An arginine projecting from a helix marked the site on the target, a copper amine oxidase-like N-terminal domain-containing protein from Bacillaceae. Near it lay a lysine and a patch of aromatic and aliphatic side chains, which a 75-residue minibinder met mainly with its third helix.

Target sequence: MKKSLTFMFVLMLSLSSLSVPDAQAKPANERILKLTVNSHIYYVDDVKYDFGANEKVVPLIKNGSVYVPARTIPNWFGTPNSYKSGQFRIVAKDRTTIFDTHKKKIYINGRQFTTLESFVFEGKLYLPIGRVADAVEQPLVRNGNSITIGQMR

Starting binder: DYLSPEEQARLLAEMEAILSAYEGKLSAEQWAEAKRIAKEIQGAKEPSEMSEEQRKRYDDAKEDFLMVIDFLANQ

This is the structural model for those sequences.
């Protein structure tokens, strides 16, 4: 069951990834993410995005933390989705950050940095954007429901 | 822009094929939840001819569904 579906899905992705990558070699996290709690729309460097066709998919507050769909992260970085076997991977400079949704941990260069909670809402996997920002060392500014992440100067 | 009804049916079939590979890894309750999620993802409407943006949305929907099912199966 897992082997044949995972093999087919991974094989398809792996074969396509053998090509020369054009869009994944962004060095540092220089993009600015702007989102609003309870809004279906977000922006990366003033480029408008939505969280999908289902307009109920919005950033949420849970236990005081803001959560966003996991796909927001690769769009923020301008990289392909790196999801594999429960893990998202961000590589910048000398830093490899792994968000492991199975082990519920964030790792930086192989060392546990902090815990990671996630949940499913409206057909999307949600991650805590503040923990993500901390792990990739990007400043986060919150003004009411408006959230801006990245170097704003 | 959205997928055609035929493309939506194909997406649903692909999501159900993904789900079937997790047979025995989900409880009855998780299985019902996964079916409901697949139906919600399928509900998006798209035109019959895929632009570059539409193709990205189709691929993103499949990847998002895989992320959800894999998460549920490994709780």
């Amino acid at each position: 069951m897992k082997k044949s579906l995972t093999f087919m899905f991974v094989l398809m992705l792996s074969l396509s990834s053998l090509s020369v990558p054009d869009a994944q070699a962004k060095p540092a996290n220089e993009r600015i993410l702007k989102l609003t709690v309870n809004s279906h729309i977000y922006y990366v460097d003033d480029v408008k995005y939505d969280f999908g066709a289902n307009e109920k998919v919005v950033p949420l507050i849970k236990n005081g933390s803001v959560y966003v769909p996991a796909r927001t992260i690769p769009n923020w970085f301008g990289t392909p989705n790196s999801y594999k076997s429960g893990q998202f991977r961000i590589v910048a400079k000398d830093r490899t950050t792994i968000f492991d949704t199975h082990k519920k941990k964030i790792y930086i260069n192989g060392r546990q940095f902090t815990t990671l909670e996630s949940f499913v809402f409206e057909g999307k996997l949600y991650l805590p954007i503040g923990r993500v920002a901390d792990a990739v060392e990007q400043p986060l500014v919150r003004n009411g429901n408006s959230i801006t992440i990245g170097q704003m100067r | 822009d959205y997928l055609s009804p035929e493309e939506q049916a194909r997406l649903l079939a692909e999501m159900e094929a993904i789900l079937s590979a997790y047979e025995g890894k989900l409880s009855a309750e998780q299985w019902a939840e996964a079916k409901r999620i697949a139906k919600e993802i399928q509900g998006a409407k798209e035109p019959s001819e895929m632009s570059e943006e539409q193709r990205k949305r189709y691929d993103d929907a499949k990847e998002d569904f895989l992320m959800v099912i894999d998460f549920l199966a490994n709780q």

Nothing was measured in a laboratory: every structure and outcome here was computed. Each variant was made from, and compared with, the best design so far, called the reference.

The first variant combined M67K and V68L in helix 3. M67 had rested on target Y83 and F88, and V68 on target V120, K124 and L125. Predicted binding was weaker, and both swaps were dropped. No reliable pose emerged, but a charge among aromatic rings, a larger side chain at 68, or both could have spoiled the fit.

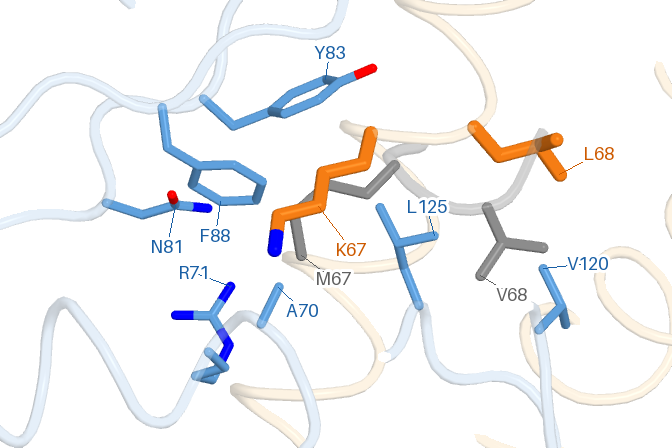
M67K and V68L near target Y83, F88, V120 and L125, with old side chains gray, new ones orange and target residues blue. Here and below, any dashes link polar atoms that lie close in one sampled model; the description keeps to bonds found in a majority of the models.

Y2F removed the hydroxyl from a binder loop tyrosine that touched target A53. Predicted binding was essentially unchanged, so the reference stayed. The pose shifted and F2 found no lasting partner, suggesting that the A53 contact mattered little.

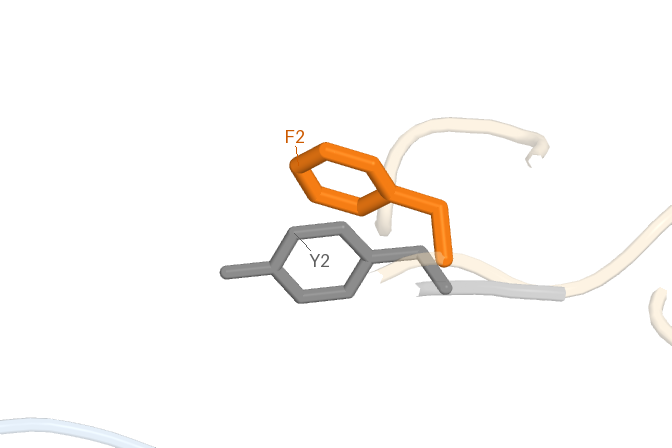
Y2F, with no target residue close enough to draw.

D59E lengthened a helix 3 acid that had no steady target contact. The swap was computed to be favorable and was kept. E59 also lacked a partner, but the binder shifted: its E63 met target Y83, and its D70 traded hydrogen bonds to target G86 and H102 for a backbone hydrogen bond with H102. These changes did not clearly explain the gain.

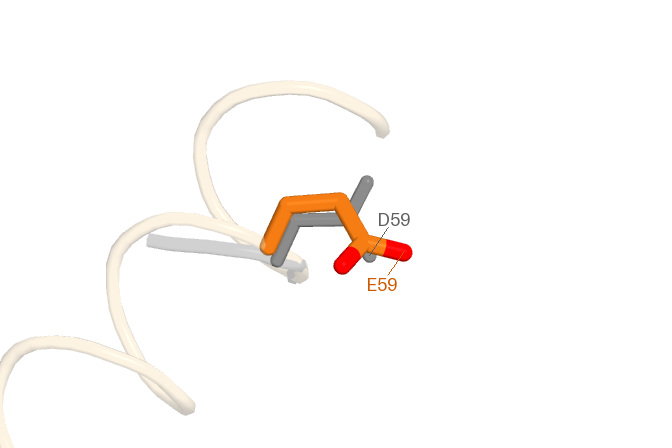
D59E, with no target residue in drawing range.

A17T changed a helix 1 residue with no regular partner, while V68L again enlarged the valine lying against target V120, K124 and L125. The variant was a poorer predicted binder and was set aside. Its placement was uncertain. Both variants containing V68L had lost ground, hinting that leucine crowded this spot, although the swap was never tested alone.

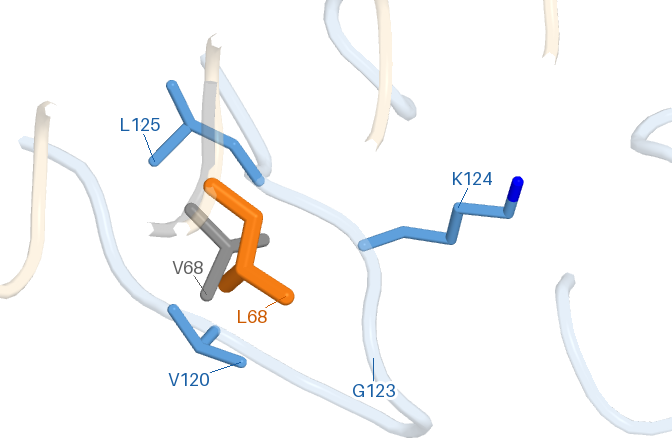
V68L beside target V120, G123, K124 and L125.

Y2I, R57K, D60E and F71N came together. Y2 had touched target A53, R57 and D60 had formed salt bridges with target D50 and R71, respectively, and F71 had lain against target S118, F119, V120 and L125. This variant was predicted to bind far worse and was discarded. It had no dependable pose. Exchanging a large nonpolar ring for a small amide was a plausible cause, though the altered salt bridge partners may have contributed.

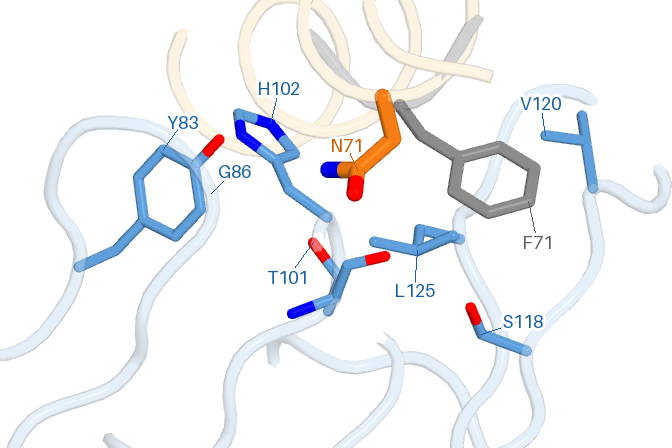
F71N near target S118, V120 and L125.

Y58L and K62I replaced helix 3 residues that made no consistent contact with the target. Predicted binding was stronger, and the pair entered the reference. In a shifted pose, L58 remained unengaged while I62 met target M12, and binder L3, L11 and E14 reached target L15, M8 and F7, respectively. Burying this greasy N-terminal stretch of the target probably outweighed the contacts lost at binder E63, M67 and D70.

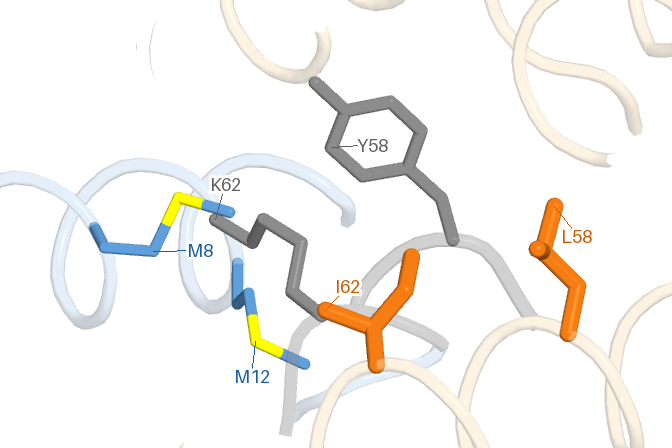
K62I and Y58L with target M8 and M12.

R57N and D64L replaced charged helix 3 residues. R57 had paired with target D50, and D64 with target R71 and K124. The variant was expected to be a much weaker binder and was not retained. It could not be placed reliably. Neither replacement could form a salt bridge, so lost charge pairing was the likely cost.

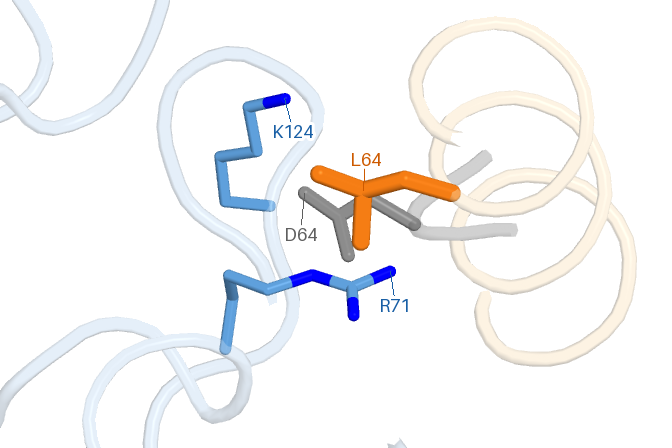
D64L beside target R71 and K124.

R10Q altered a helix 1 arginine that grazed target L11, and N74S shortened an asparagine hydrogen-bonded to target H102. Together they were computed to be favorable and were carried forward. Q10 settled against target F7 and L11, S74 touched H102 without the hydrogen bond, and binder I18 left target M8. A neutral side chain at 10 may have suited its nonpolar neighbors better, but its effect was not isolated.

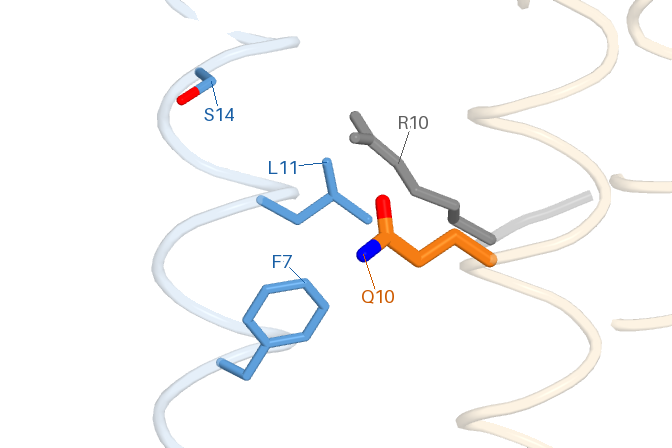
R10Q with target F7, L11 and S14.

The next variant carried E7L, M15K, A17Y and D70A. E7 and A17 had only brushed target L15 and M1, M15 had leaned on target M8, and D70 had hydrogen-bonded to target Y83, H102 and the G86 backbone. Predicted binding was far weaker, leaving the reference in place. No trustworthy pose was found. Alanine could not reproduce the aspartate's hydrogen bonds, and lysine brought charge to a nonpolar contact, so either might have been costly.

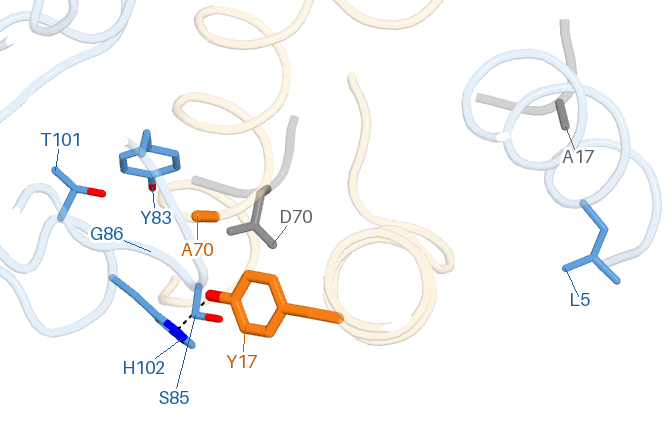
D70A and A17Y with target L5, Y83, G86 and H102.

D1S, at the binder's N-terminus, accompanied I37A in helix 2. Neither old residue held a steady contact in the reference. The result was a better predicted binder and became the reference. S1 skimmed target S14, L15 and L18, A37 sat against target G123, and binder E33 gained contact with target V120 and F121. Helix 1 contacts also rearranged. The smaller side chain at 37 perhaps let helix 2 approach more closely.

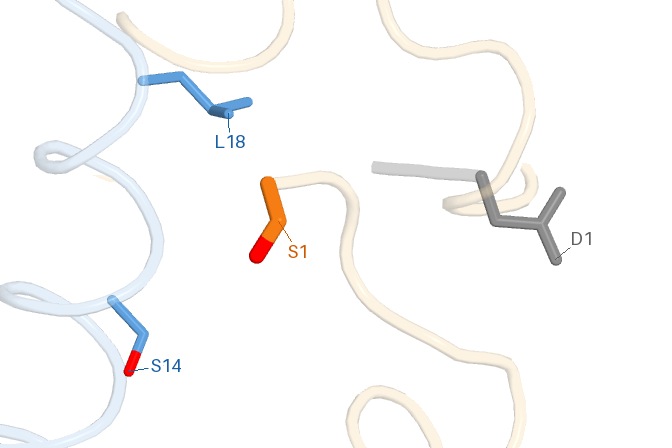
D1S near target S14 and L18.

E33V was paired with D64E. E33 had lain on target V120 and F121 while hydrogen-bonding to the backbone of target E122 and G123, and D64 had bridged target R71 and K124. The pair was computed to be strongly unfavorable and was dropped. The binder took a different pose, in which neither new residue held the target. Valine's side chain could not accept hydrogen bonds, and glutamate may have placed its charge too far out.

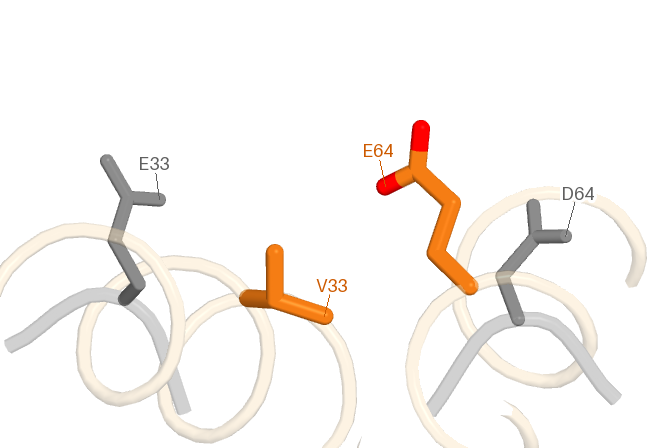
E33V and D64E, with no target residue near enough to show.

Q10R and E59D restored starting residues. Q10 had touched target F7, and E59 by now contacted target L15 and S16, hydrogen-bonding to the latter's backbone. The variant was predicted to bind about as well, so Q10 and E59 stayed. The pose shifted and neither restored residue kept a partner, suggesting that those contacts were dispensable in this setting.

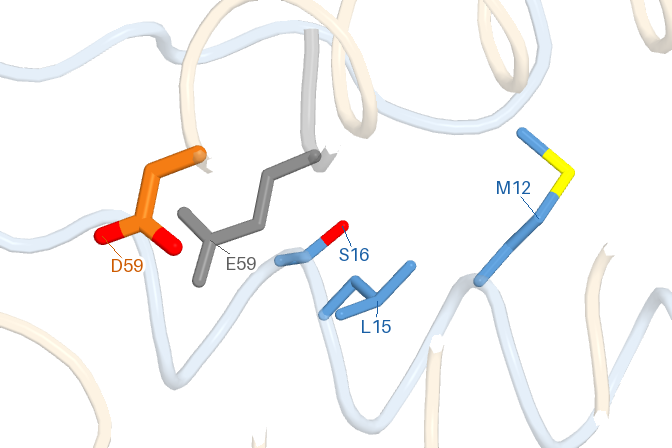
E59D with target M12, L15 and S16.

L11F, E14Q, R55E and E63D followed. Binder L11 had touched target M8 and L11, E14 had met target S4 and F7, and R55 had met target L15. E63 had contacted target M12, formed a salt bridge with target R71 and hydrogen-bonded to target N81. The variant was a far poorer predicted binder and was abandoned. Its pose was unresolved, but a shorter acid at 63 or a bulky ring at 11 could have disturbed the fit.

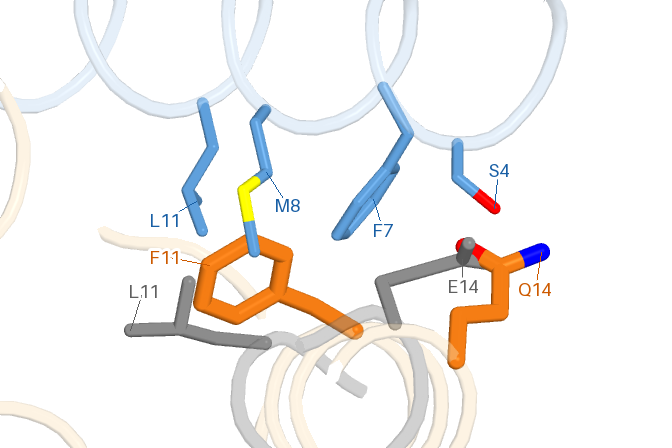
L11F and E14Q near target S4, F7, M8 and L11.

S48P changed a binder loop residue with no stable target contact. Predicted binding was much weaker, and serine was retained. P48 had no partner either, so contacts did not explain the loss. Proline's restricted backbone may have distorted the loop leading into helix 3.

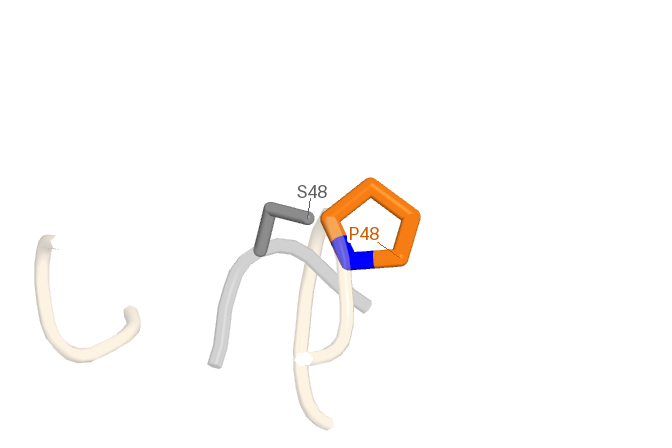
S48P, with no target residue close enough to appear.

E14Q returned alongside D70H. E14 had hydrogen-bonded to target S4 and touched target F7, while D70 had linked target Y83, G86 and H102. The variant was expected to be a far weaker binder and was set aside. It gave no convincing pose. Histidine may have disrupted the aspartate's hydrogen bonds, but both positions had changed in earlier large losses, so neither could be singled out.

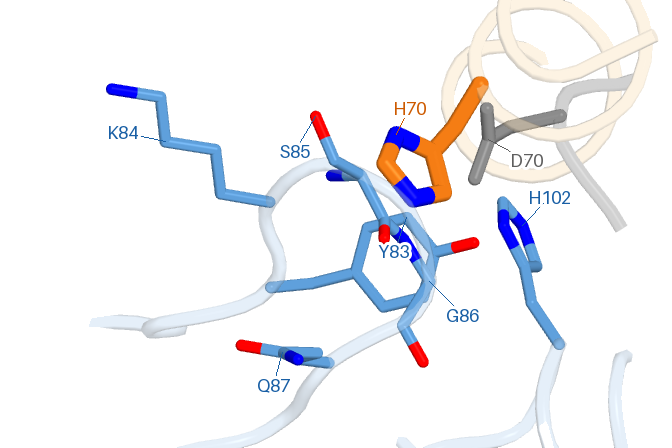
D70H near target Y83, S85, G86 and H102.

E23K and A44M, at binder loop positions without steady partners, joined L72Y and S74N. L72 had rested on target V120, and S74 on target H102. This variant was predicted to bind better, and all its swaps were kept. K23 and M44 remained unengaged, Y72 stayed on V120, and N74 regained its hydrogen bond to H102. That bond and the broader aromatic surface were plausible contributors, although an earlier gain had included the opposite swap at 74.

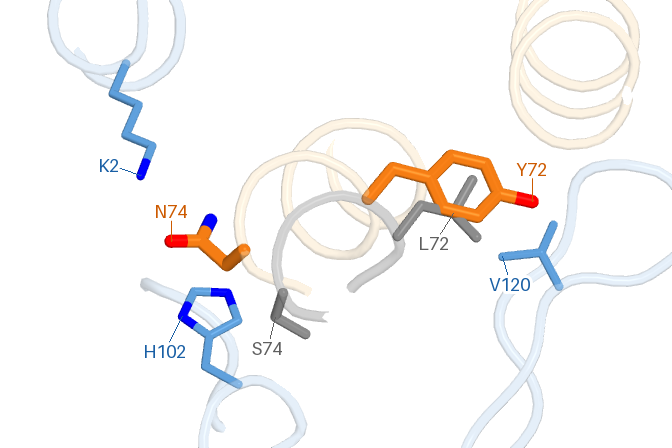
S74N and L72Y with target K2, H102 and V120.

That variant was the best overall and a far better predicted binder than the start, with a confidently modelled interface. It carried D1S, R10Q, E23K, I37A, A44M, Y58L, D59E, K62I and L72Y.

Final binder: SYLSPEEQAQLLAEMEAILSAYKGKLSAEQWAEAKRAAKEIQGMKEPSEMSEEQRKRLEDAIEDFLMVIDFYANQ

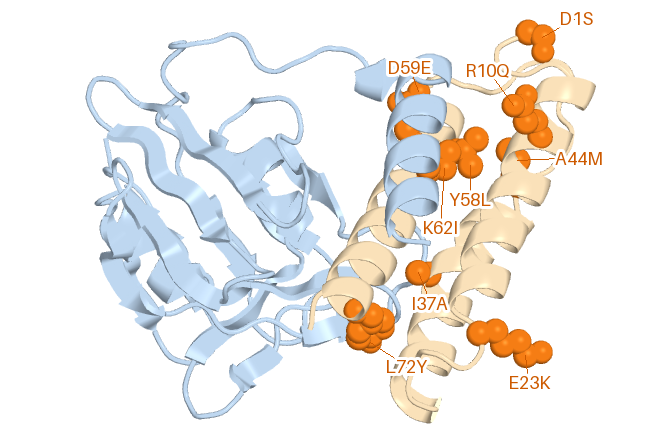
The final complex, with the target pale blue, the binder pale orange and side chains that differ from the start as orange spheres.

The predictions favored a binder whose third helix matched both the charged and the nonpolar parts of the site. Acids D60, E63 and D64 surrounded target R71, with D64 also reaching target K124, and R57 paired with target D50. Nonpolar M67, V68 and F71, joined by Y72, covered the target patch around Y83, F88, V120 and L125, while the short polar D70 and N74 hydrogen-bonded to target H102. Nonpolar I18, I62, L66 and I69 extended the interface over target L5, M8, F9 and M12. In helix 2, a hydrogen-bonding E33 and a small A37 suited the target loop at E122 and G123.

The predictions disfavored proline at binder position 48, and variants that neutralized or resized the acids facing target R71, replaced D70 or E33, put polar groups at 67 or 71, or enlarged V68. Of these, only the proline was tested alone, so the other cautions remained inferences from combined swaps.